The binder, an antibody Fv, covers a mostly helical surface of a winged helix-turn-helix transcriptional regulator from Amycolatopsis rhizosphaerae. One helix presents a proline, an arginine, a glutamine and a tyrosine, and flanking loops and neighbouring helices complete the patch.

Target sequence: MTYLYDQMADHMTERIASGDLAVNTMLPAEGPLARQYGVSLGTARRATNILRERGLVMKLRSKGTYVVARPEADTGGDDATGEPEPGHLALVQDDGS

Starting design: VH: QVQLQQSGPELVRPGVSVKISCKGSGHSFTDQALHWVRQSHVKSLEWIGVISPVLDNRNYNQRFKGKATMTVDKSSSTAYLELARLTSEDSAIYYCSRFVPTGSTYFAYWGQGTTLTVSS VL: DIMLTQSPLSLPVSLGDQASISCRSSQGLYYDGDYNYLEWYLQKPGQSPKLLIYKGSIRASGVPDRFSGSGSGTDFILKISRVEAEDLGVYYCFQDLDLPYTFGGGTKLEIK

Modelled complex:
Amino acid sequence: MTYLYDQMADHMTERIASGDLAVNTMLPAEGPLARQYGVSLGTARRATNILRERGLVMKLRSKGTYVVARPEADTGGDDATGEPEPGHLALVQDDGS
Amino acid sequence: QVQLQQSGPELVRPGVSVKISCKGSGHSFTDQALHWVRQSHVKSLEWIGVISPVLDNRNYNQRFKGKATMTVDKSSSTAYLELARLTSEDSAIYYCSRFVPTGSTYFAYWGQGTTLTVSS
Amino acid sequence: DIMLTQSPLSLPVSLGDQASISCRSSQGLYYDGDYNYLEWYLQKPGQSPKLLIYKGSIRASGVPDRFSGSGSGTDFILKISRVEAEDLGVYYCFQDLDLPYTFGGGTKLEIK
Repeated sequence: MTYLYDQMADHMTERIASGDLAVNTMLPAEGPLARQYGVSLGTARRATNILRERGLVMKLRSKGTYVVARPEADTGGDDATGEPEPGHLALVQDDGS
Repeated sequence: QVQLQQSGPELVRPGVSVKISCKGSGHSFTDQALHWVRQSHVKSLEWIGVISPVLDNRNYNQRFKGKATMTVDKSSSTAYLELARLTSEDSAIYYCSRFVPTGSTYFAYWGQGTTLTVSS
Repeated sequence: DIMLTQSPLSLPVSLGDQASISCRSSQGLYYDGDYNYLEWYLQKPGQSPKLLIYKGSIRASGVPDRFSGSGSGTDFILKISRVEAEDLGVYYCFQDLDLPYTFGGGTKLEIK
């Protein structure tokens, strides 16, 4: 049995992997995402939280939720352009908050 | 380009059913939810519900449960709204709508509307 | 259900006037502090609704800067700084915070 928020999170993970949701870009707010997927706000929030637990997105206060990494194929590599580090986002321009 | 092309106007008698279609373009049609909205003279704009082909999920406004049935044929990129046991109160313009939120801006696409007239 | 109440129901104007349209929600439409789940649509006669404002205050693509949205929580305002003929029609507010999604009753902007 797969809950709707798991299915939504998996589909969004695939969109991140394909580049449809590009690294260093902002996600739409949870309401618009819920509307796009045809689910409740609670489901969309849970799905976004799953993406955060997967290390794929990060919420920046007053700015929104950003895509910060690609799924497993990119996050496990030694590629300096693809590897997120704990301090890496602090050096990115949109982390100035 | 997203285009939503709806079926033509319907003039029907009370008590029958009608099925309105909404055809989209491209494979992305089945990756996003489609919303149905009606507009009557009396109640203005009312959200009927949403069907999500990718999640195989439907949410209906409680006011339309038992009245409306939403389906999708993925092979033809066509969504359907079936309205049952029609009365004159169901006379309205019916719209399909798709919402595409991007990181830079949001887009709302609407079909041209399907006028349903229920008269004796 | 979240109820949206618009006022006025009809707003007669002369071209060049400023117009103000109000939308009040039965509950707050913010959730993350920075986002209001409130949109404004314009429907011209014989046309489908068109998105003007999302997030309570952000203009959709192609919308002139004479349109502005403001407010937060339960009280929202759409302003048109100088009304033009193409602005005439019915304005609707809309919430996408919670199901079922709901519209305001509409405000008809018309020539007096």

Numbering is sequential along each chain and follows no antibody scheme. Binder residues are marked heavy-chain or light-chain, and unmarked numbered residues belong to the target. All structures and effects come from computation, with nothing measured by experiment. Each mutant is made from and compared with the current lead, initially the starting design.

Q: Are heavy-chain Leu55 to Trp and light-chain Tyr35 to Leu predicted to improve binding, or are they a liability?

A: They are a large predicted liability. In CDR-H2, leucine rests against target Gln7 and Tyr37, while tryptophan also reaches Leu4, Met8, His11 and Val39. The light-chain mutation gives up Ala29 and Pro32. The binder shifts, and heavy-chain Ala33 and His35 lose their hydrogen bonds to the target backbone, so the bulky ring may gain its contacts at its neighbours' expense.

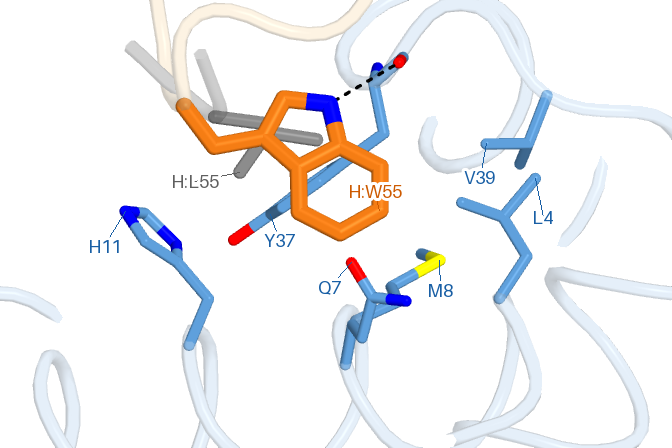
Heavy-chain Leu55 to Trp near target Gln7, Met8 and Tyr37, with the old binder laid onto the new pose, the old side chain gray, the new one orange and target residues blue. Only one of the repeated predictions is pictured each time, with dashes for its possible hydrogen bonds; a bond that most other predictions lack is treated as absent in the text.

Q: Can light-chain Tyr31 to Trp and light-chain Asp96 to Tyr be regarded as beneficial for engaging the target?

A: Yes, they are predicted to be beneficial, and this mutant becomes the current lead. The CDR-L3 aspartate forms a salt bridge with target Arg35, whereas tyrosine lies against Gly31, Pro32 and Arg35. A flat ring plausibly suits this glycine and proline surface. The CDR-L1 mutation drops a hydrogen bond to Arg45, leaving no stable contact there, and the pose moves. Neither mutation can be credited alone.

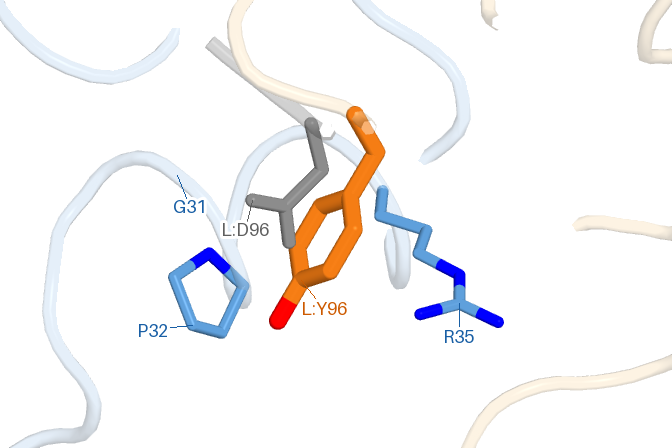
Light-chain Asp96 to Tyr, with target Gly31, Pro32 and Arg35.

Q: Do heavy-chain Asp31 to Ala and light-chain Tyr101 to Arg leave affinity intact?

A: No, predicted affinity drops sharply. The heavy-chain position only grazes target His11 either way. The light-chain tyrosine presses against Arg35, which its replacement hardly reaches, and light-chain Phe94 loses that contact too. Removing a ring and placing a positive charge near the target's arginine is the likely cost.

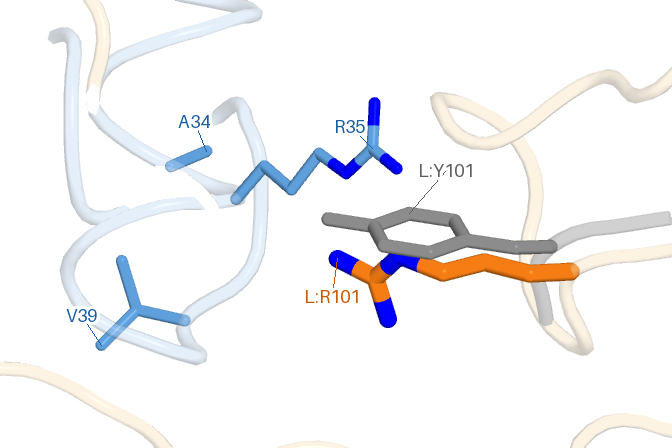
Light-chain Tyr101 to Arg, with target Ala34, Arg35 and Val39.

Q: Do heavy-chain Gln32 to Phe and light-chain Tyr96 to Phe improve binding, or are they a liability?

A: They improve predicted binding, and both join the current lead. In CDR-H1, glutamine hydrogen-bonds to target Gln36. Phenylalanine trades that bond for broader packing across His11, Arg15, Gln36 and Tyr37, spanning two helices. The light-chain ring keeps its contacts without the hydroxyl, which suggests, without proving, that the gain comes from the heavy chain.

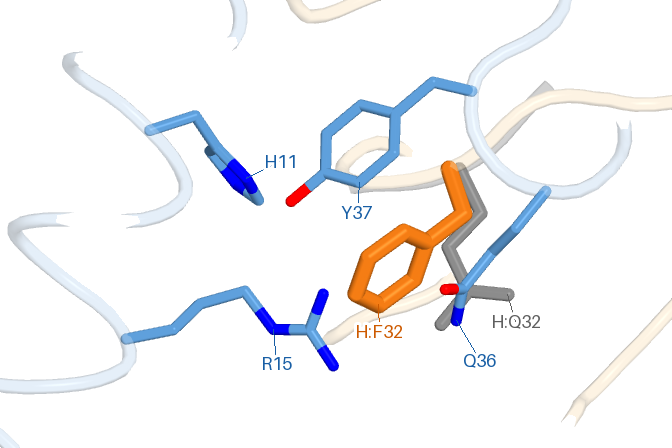
Heavy-chain Gln32 to Phe, with target His11, Arg15, Gln36 and Tyr37.

Q: Can heavy-chain Val54 to Ile and light-chain Leu97 to Met be considered beneficial?

A: No, they are computed to be strongly detrimental. Isoleucine adds target Gln36 to valine's contacts with His11 and Tyr37, and methionine makes a backbone hydrogen bond with Leu41, which leucine only brushes. However, the binder shifts and heavy-chain Phe32 loses His11, Arg15 and Tyr37. The extra methyl group may crowd a surface that the ring already occupies.

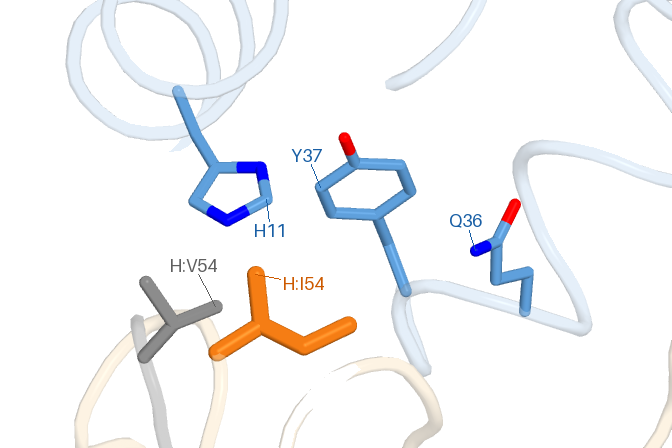
Heavy-chain Val54 to Ile, with target His11, Gln36 and Tyr37.

Q: Do heavy-chain Ser52 to Thr and light-chain Tyr37 to Gln preserve affinity?

A: Yes, predicted affinity is about the same, and the current lead stays. Threonine retains serine's hydrogen bond to the backbone of target Tyr37 and adds packing there. Glutamine largely gives up the light-chain ring's contact with Pro32. Nearby, light-chain Trp31 gains contacts as light-chain Tyr30 loses them, so the changes may cancel.

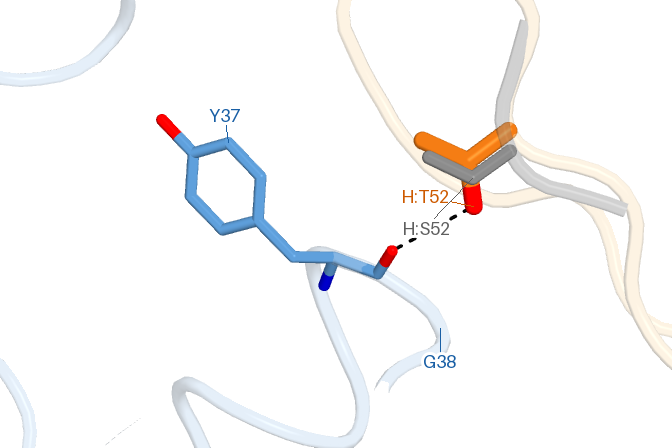
Heavy-chain Ser52 to Thr, with target Tyr37 and Gly38.

Q: Do heavy-chain Phe99 to Glu and light-chain Glu39 to Tyr help binding, or hinder it?

A: They greatly hinder predicted binding. The salt bridge to target Arg35 passes from the light chain to CDR-H3, while the new tyrosine simply packs against that arginine. The phenylalanine's contacts with Pro32 and Gln36 vanish and the pose shifts. A relocated charge apparently cannot replace the original arrangement of acid and ring.

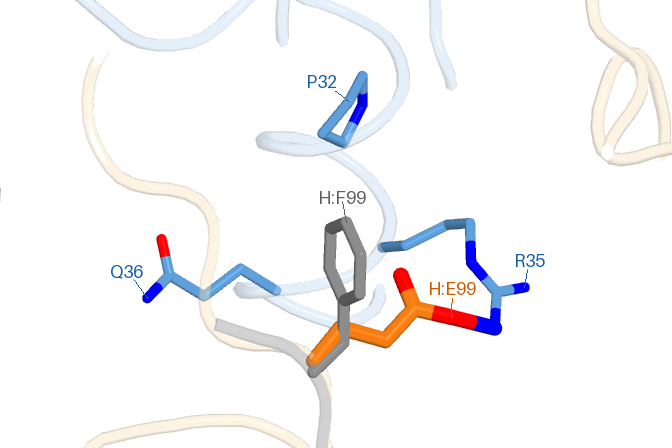
Heavy-chain Phe99 to Glu, with target Pro32, Arg35 and Gln36.

Q: Can heavy-chain Phe32 to Tyr and light-chain Phe96 to Asp be regarded as beneficial?

A: No, they are predicted to be detrimental. Tyrosine keeps the heavy-chain ring's packing and adds a hydrogen bond to target Arg15. Aspartate restores a salt bridge to Arg35 but lets go of Gly31 and Pro32, and the binder moves. Covering that surface seems to be worth more than another charge pair.

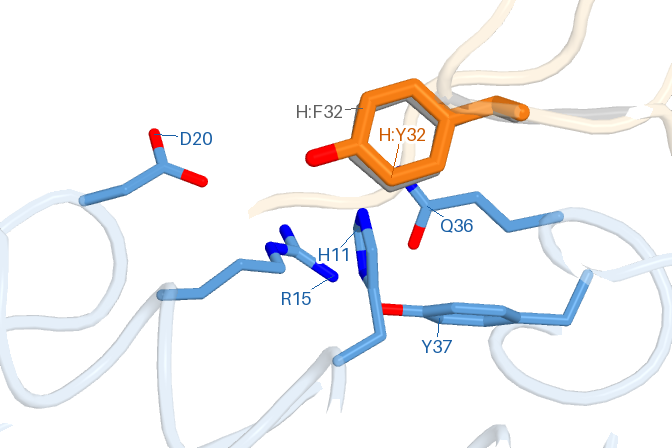
Heavy-chain Phe32 to Tyr, with target His11, Arg15, Gln36 and Tyr37.

Q: Do heavy-chain Pro101 to Leu and light-chain Leu99 to Ile leave affinity intact?

A: No, modelled affinity drops. The CDR-H3 proline nestles against target Pro28, Pro32 and Gln36, but leucine keeps only Pro28 in a shifted pose. The light-chain mutation loses merely glancing contacts with Val39 and Ser40. Proline's compact, rigid ring probably helps the loop fit.

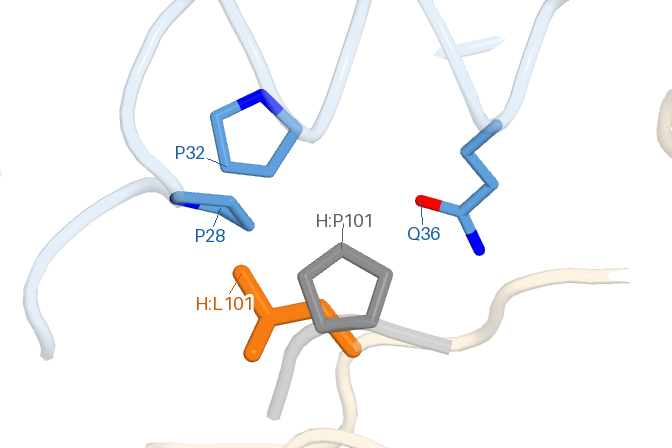
Heavy-chain Pro101 to Leu, with target Pro28, Pro32 and Gln36.

Q: Do heavy-chain Phe32 to Tyr and light-chain Leu97 to Tyr improve binding, or are they a liability?

A: Neither; the prediction is roughly neutral, so they are not kept. The heavy-chain tyrosine again adds a hydrogen bond to target Arg15, and the light-chain tyrosine firms up a faint contact with Leu41. As the pose adjusts, light-chain Tyr30 loses its packing on Ala29 and its bond to Glu30, perhaps offsetting the gains.

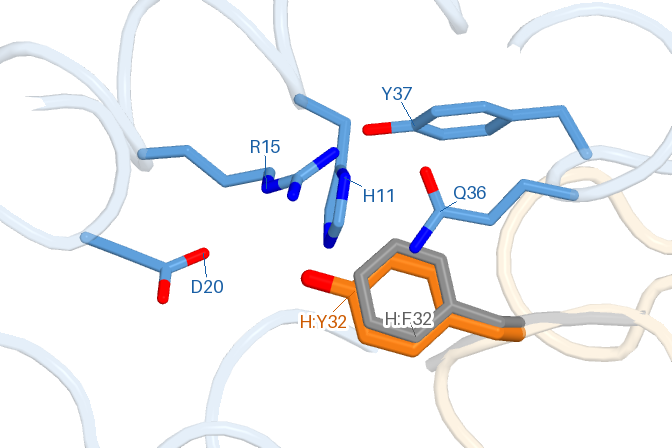
Heavy-chain Phe32 to Tyr near target His11, Arg15, Gln36 and Tyr37, with the old binder laid onto the new pose.

Q: Can heavy-chain Phe32 to Gln and light-chain Phe96 to Gly be counted as beneficial?

A: No, they are detrimental to computed binding. Glutamine regains its hydrogen bond to target Gln36 but abandons His11, Arg15 and Tyr37. Glycine has no side chain to cover Gly31 and Pro32, and scarcely meets Arg35. The result fits a preference for rings at these positions, though it does not separate them.

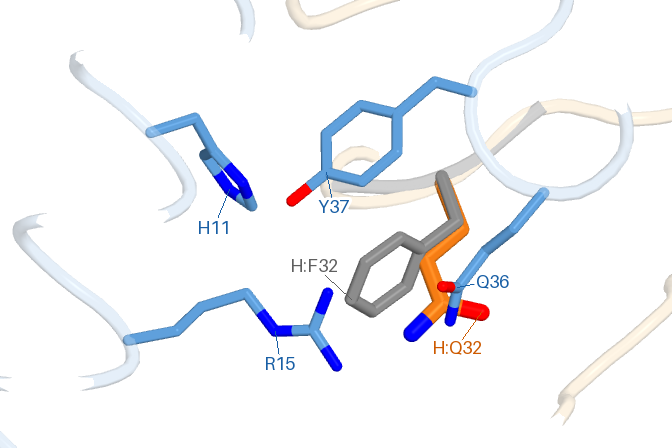
Heavy-chain Phe32 to Gln, with target His11, Arg15, Gln36 and Tyr37.

Q: Does affinity hold with heavy-chain Ser52 to Pro and heavy-chain Phe99 to Leu?

A: No, it is predicted to fall. Proline lacks serine's hydroxyl, and the hydrogen bond to the backbone of target Tyr37 disappears. Leucine still meets Pro32 and Arg35 but, unlike phenylalanine, misses Gln36. Either loss could contribute.

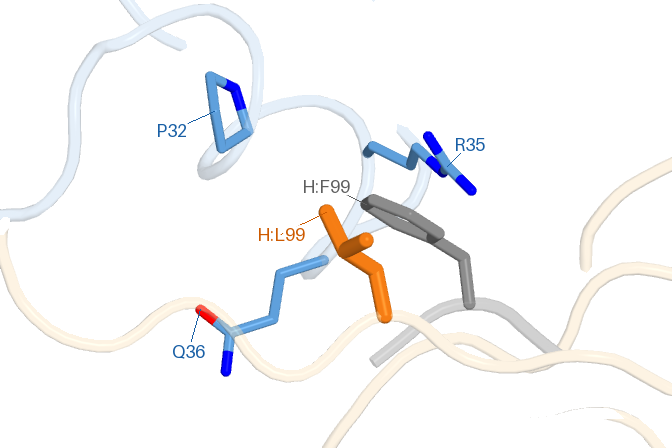
Heavy-chain Phe99 to Leu, with target Pro32, Arg35 and Gln36.

Q: Are heavy-chain Phe32 to Tyr and heavy-chain Pro101 to Ile an improvement or a liability?

A: They are a predicted liability. Tyrosine bonds to target Arg15, but here its packing shrinks to Gln36. Isoleucine retains proline's contacts with Pro28, Pro32 and Gln36, so any cost of that mutation, such as a looser loop, is not evident from the contacts.

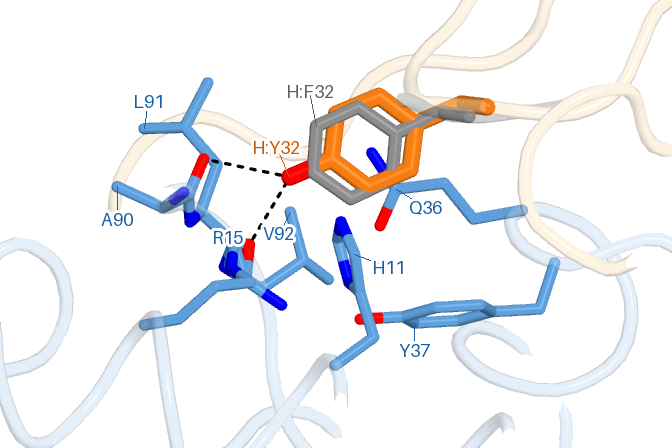
Heavy-chain Phe32 to Tyr, with target residues including His11, Arg15, Gln36 and Tyr37.

Q: Can heavy-chain Ala33 to Asp and heavy-chain Pro101 to Thr be regarded as beneficial?

A: No, they are expected to weaken binding. Aspartate keeps alanine's backbone hydrogen bond with target Gln36 but packs against that residue instead of Tyr37. Threonine holds Pro28 while losing Pro32 and Gln36, and light-chain Tyr41 loses its hydrogen bond to Arg35. These sites may prefer their compact, nonpolar originals.

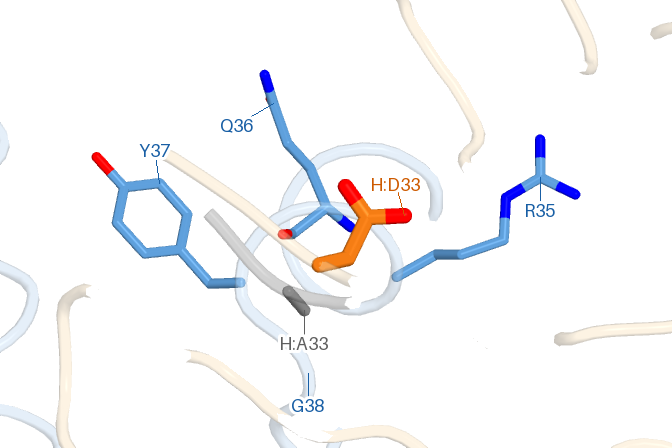
Heavy-chain Ala33 to Asp, with target Arg35, Gln36, Tyr37 and Gly38.

Q: Do light-chain Tyr37 to Leu and light-chain Leu99 to Gly leave affinity intact?

A: Yes, computed affinity is essentially intact, and the current lead stays. In a shifted pose, the new leucine meets target Leu41 instead of the tyrosine's partner, Pro32. Glycine removes only marginal contacts with Val39 and Ser40. Heavy-chain Phe99 loses Pro32 and Gln36, but light-chain Trp31 picks up Glu30, Leu41 and Arg45, which may compensate.

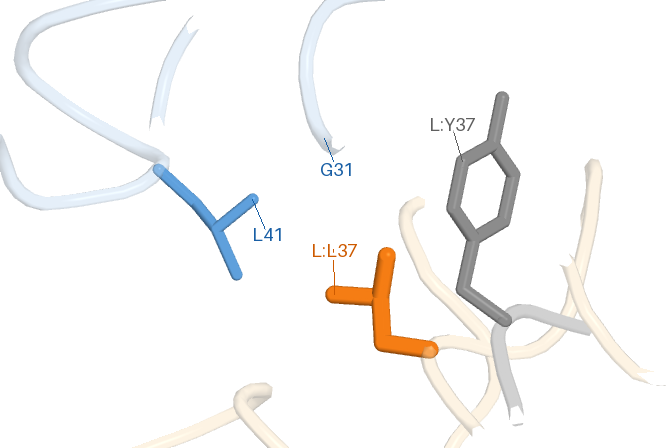
Light-chain Tyr37 to Leu near target Gly31 and Leu41, with the old binder laid onto the new pose.

Q: Do light-chain Glu39 to Lys and light-chain Leu99 to Phe improve binding, or are they a liability?

A: They are a severe predicted liability. Lysine breaks the glutamate's salt bridge with target Arg35 and finds no lasting partner on the target. Phenylalanine packs against Val39 and Ser40, which leucine only skims, but the binder adopts a different pose. Reversing the charge that faces the arginine is the likeliest cause.

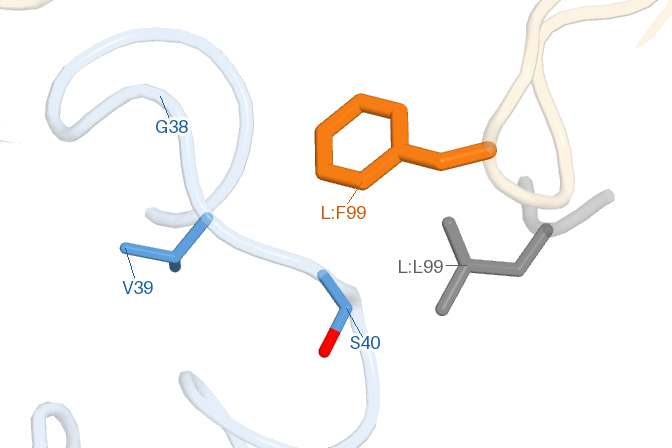
Light-chain Leu99 to Phe, with target Gly38, Val39 and Ser40.

The best design overall differs from the start by heavy-chain Gln32 to Phe, light-chain Tyr31 to Trp and light-chain Asp96 to Phe. It is predicted to bind better than the starting design, with a confidently modelled interface.

Final design: VH: QVQLQQSGPELVRPGVSVKISCKGSGHSFTDFALHWVRQSHVKSLEWIGVISPVLDNRNYNQRFKGKATMTVDKSSSTAYLELARLTSEDSAIYYCSRFVPTGSTYFAYWGQGTTLTVSS VL: DIMLTQSPLSLPVSLGDQASISCRSSQGLYWDGDYNYLEWYLQKPGQSPKLLIYKGSIRASGVPDRFSGSGSGTDFILKISRVEAEDLGVYYCFQFLDLPYTFGGGTKLEIK

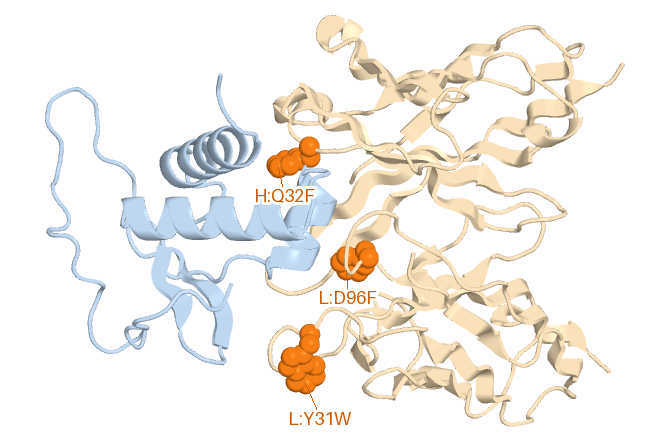
The whole final complex, with the target pale blue, the binder pale orange and side chains that differ from the start as orange spheres.

The predictions favor a binder that surrounds target Arg35 with an acid at light-chain Glu39, a hydrogen bond from light-chain Tyr41, and rings at heavy-chain Phe99 and light-chain Phe94, Phe96 and Tyr101. They favor aromatic cover of target Gly31 and Pro32 by light-chain Phe96, and of His11, Arg15, Gln36 and Tyr37 by heavy-chain Phe32. Compact residues suit heavy-chain positions 33, 54 and 101, as a small hydroxyl side chain suits heavy-chain position 52. Light-chain position 37 appears tolerant, and light-chain Trp31 has no steady contact in the final model.

Because the mutations come in pairs, these preferences remain inferences. The predictions disfavor positive charge near target Arg35, extra bulk at heavy-chain positions 54 and 55, and exchanging a well-packed ring for a salt bridge.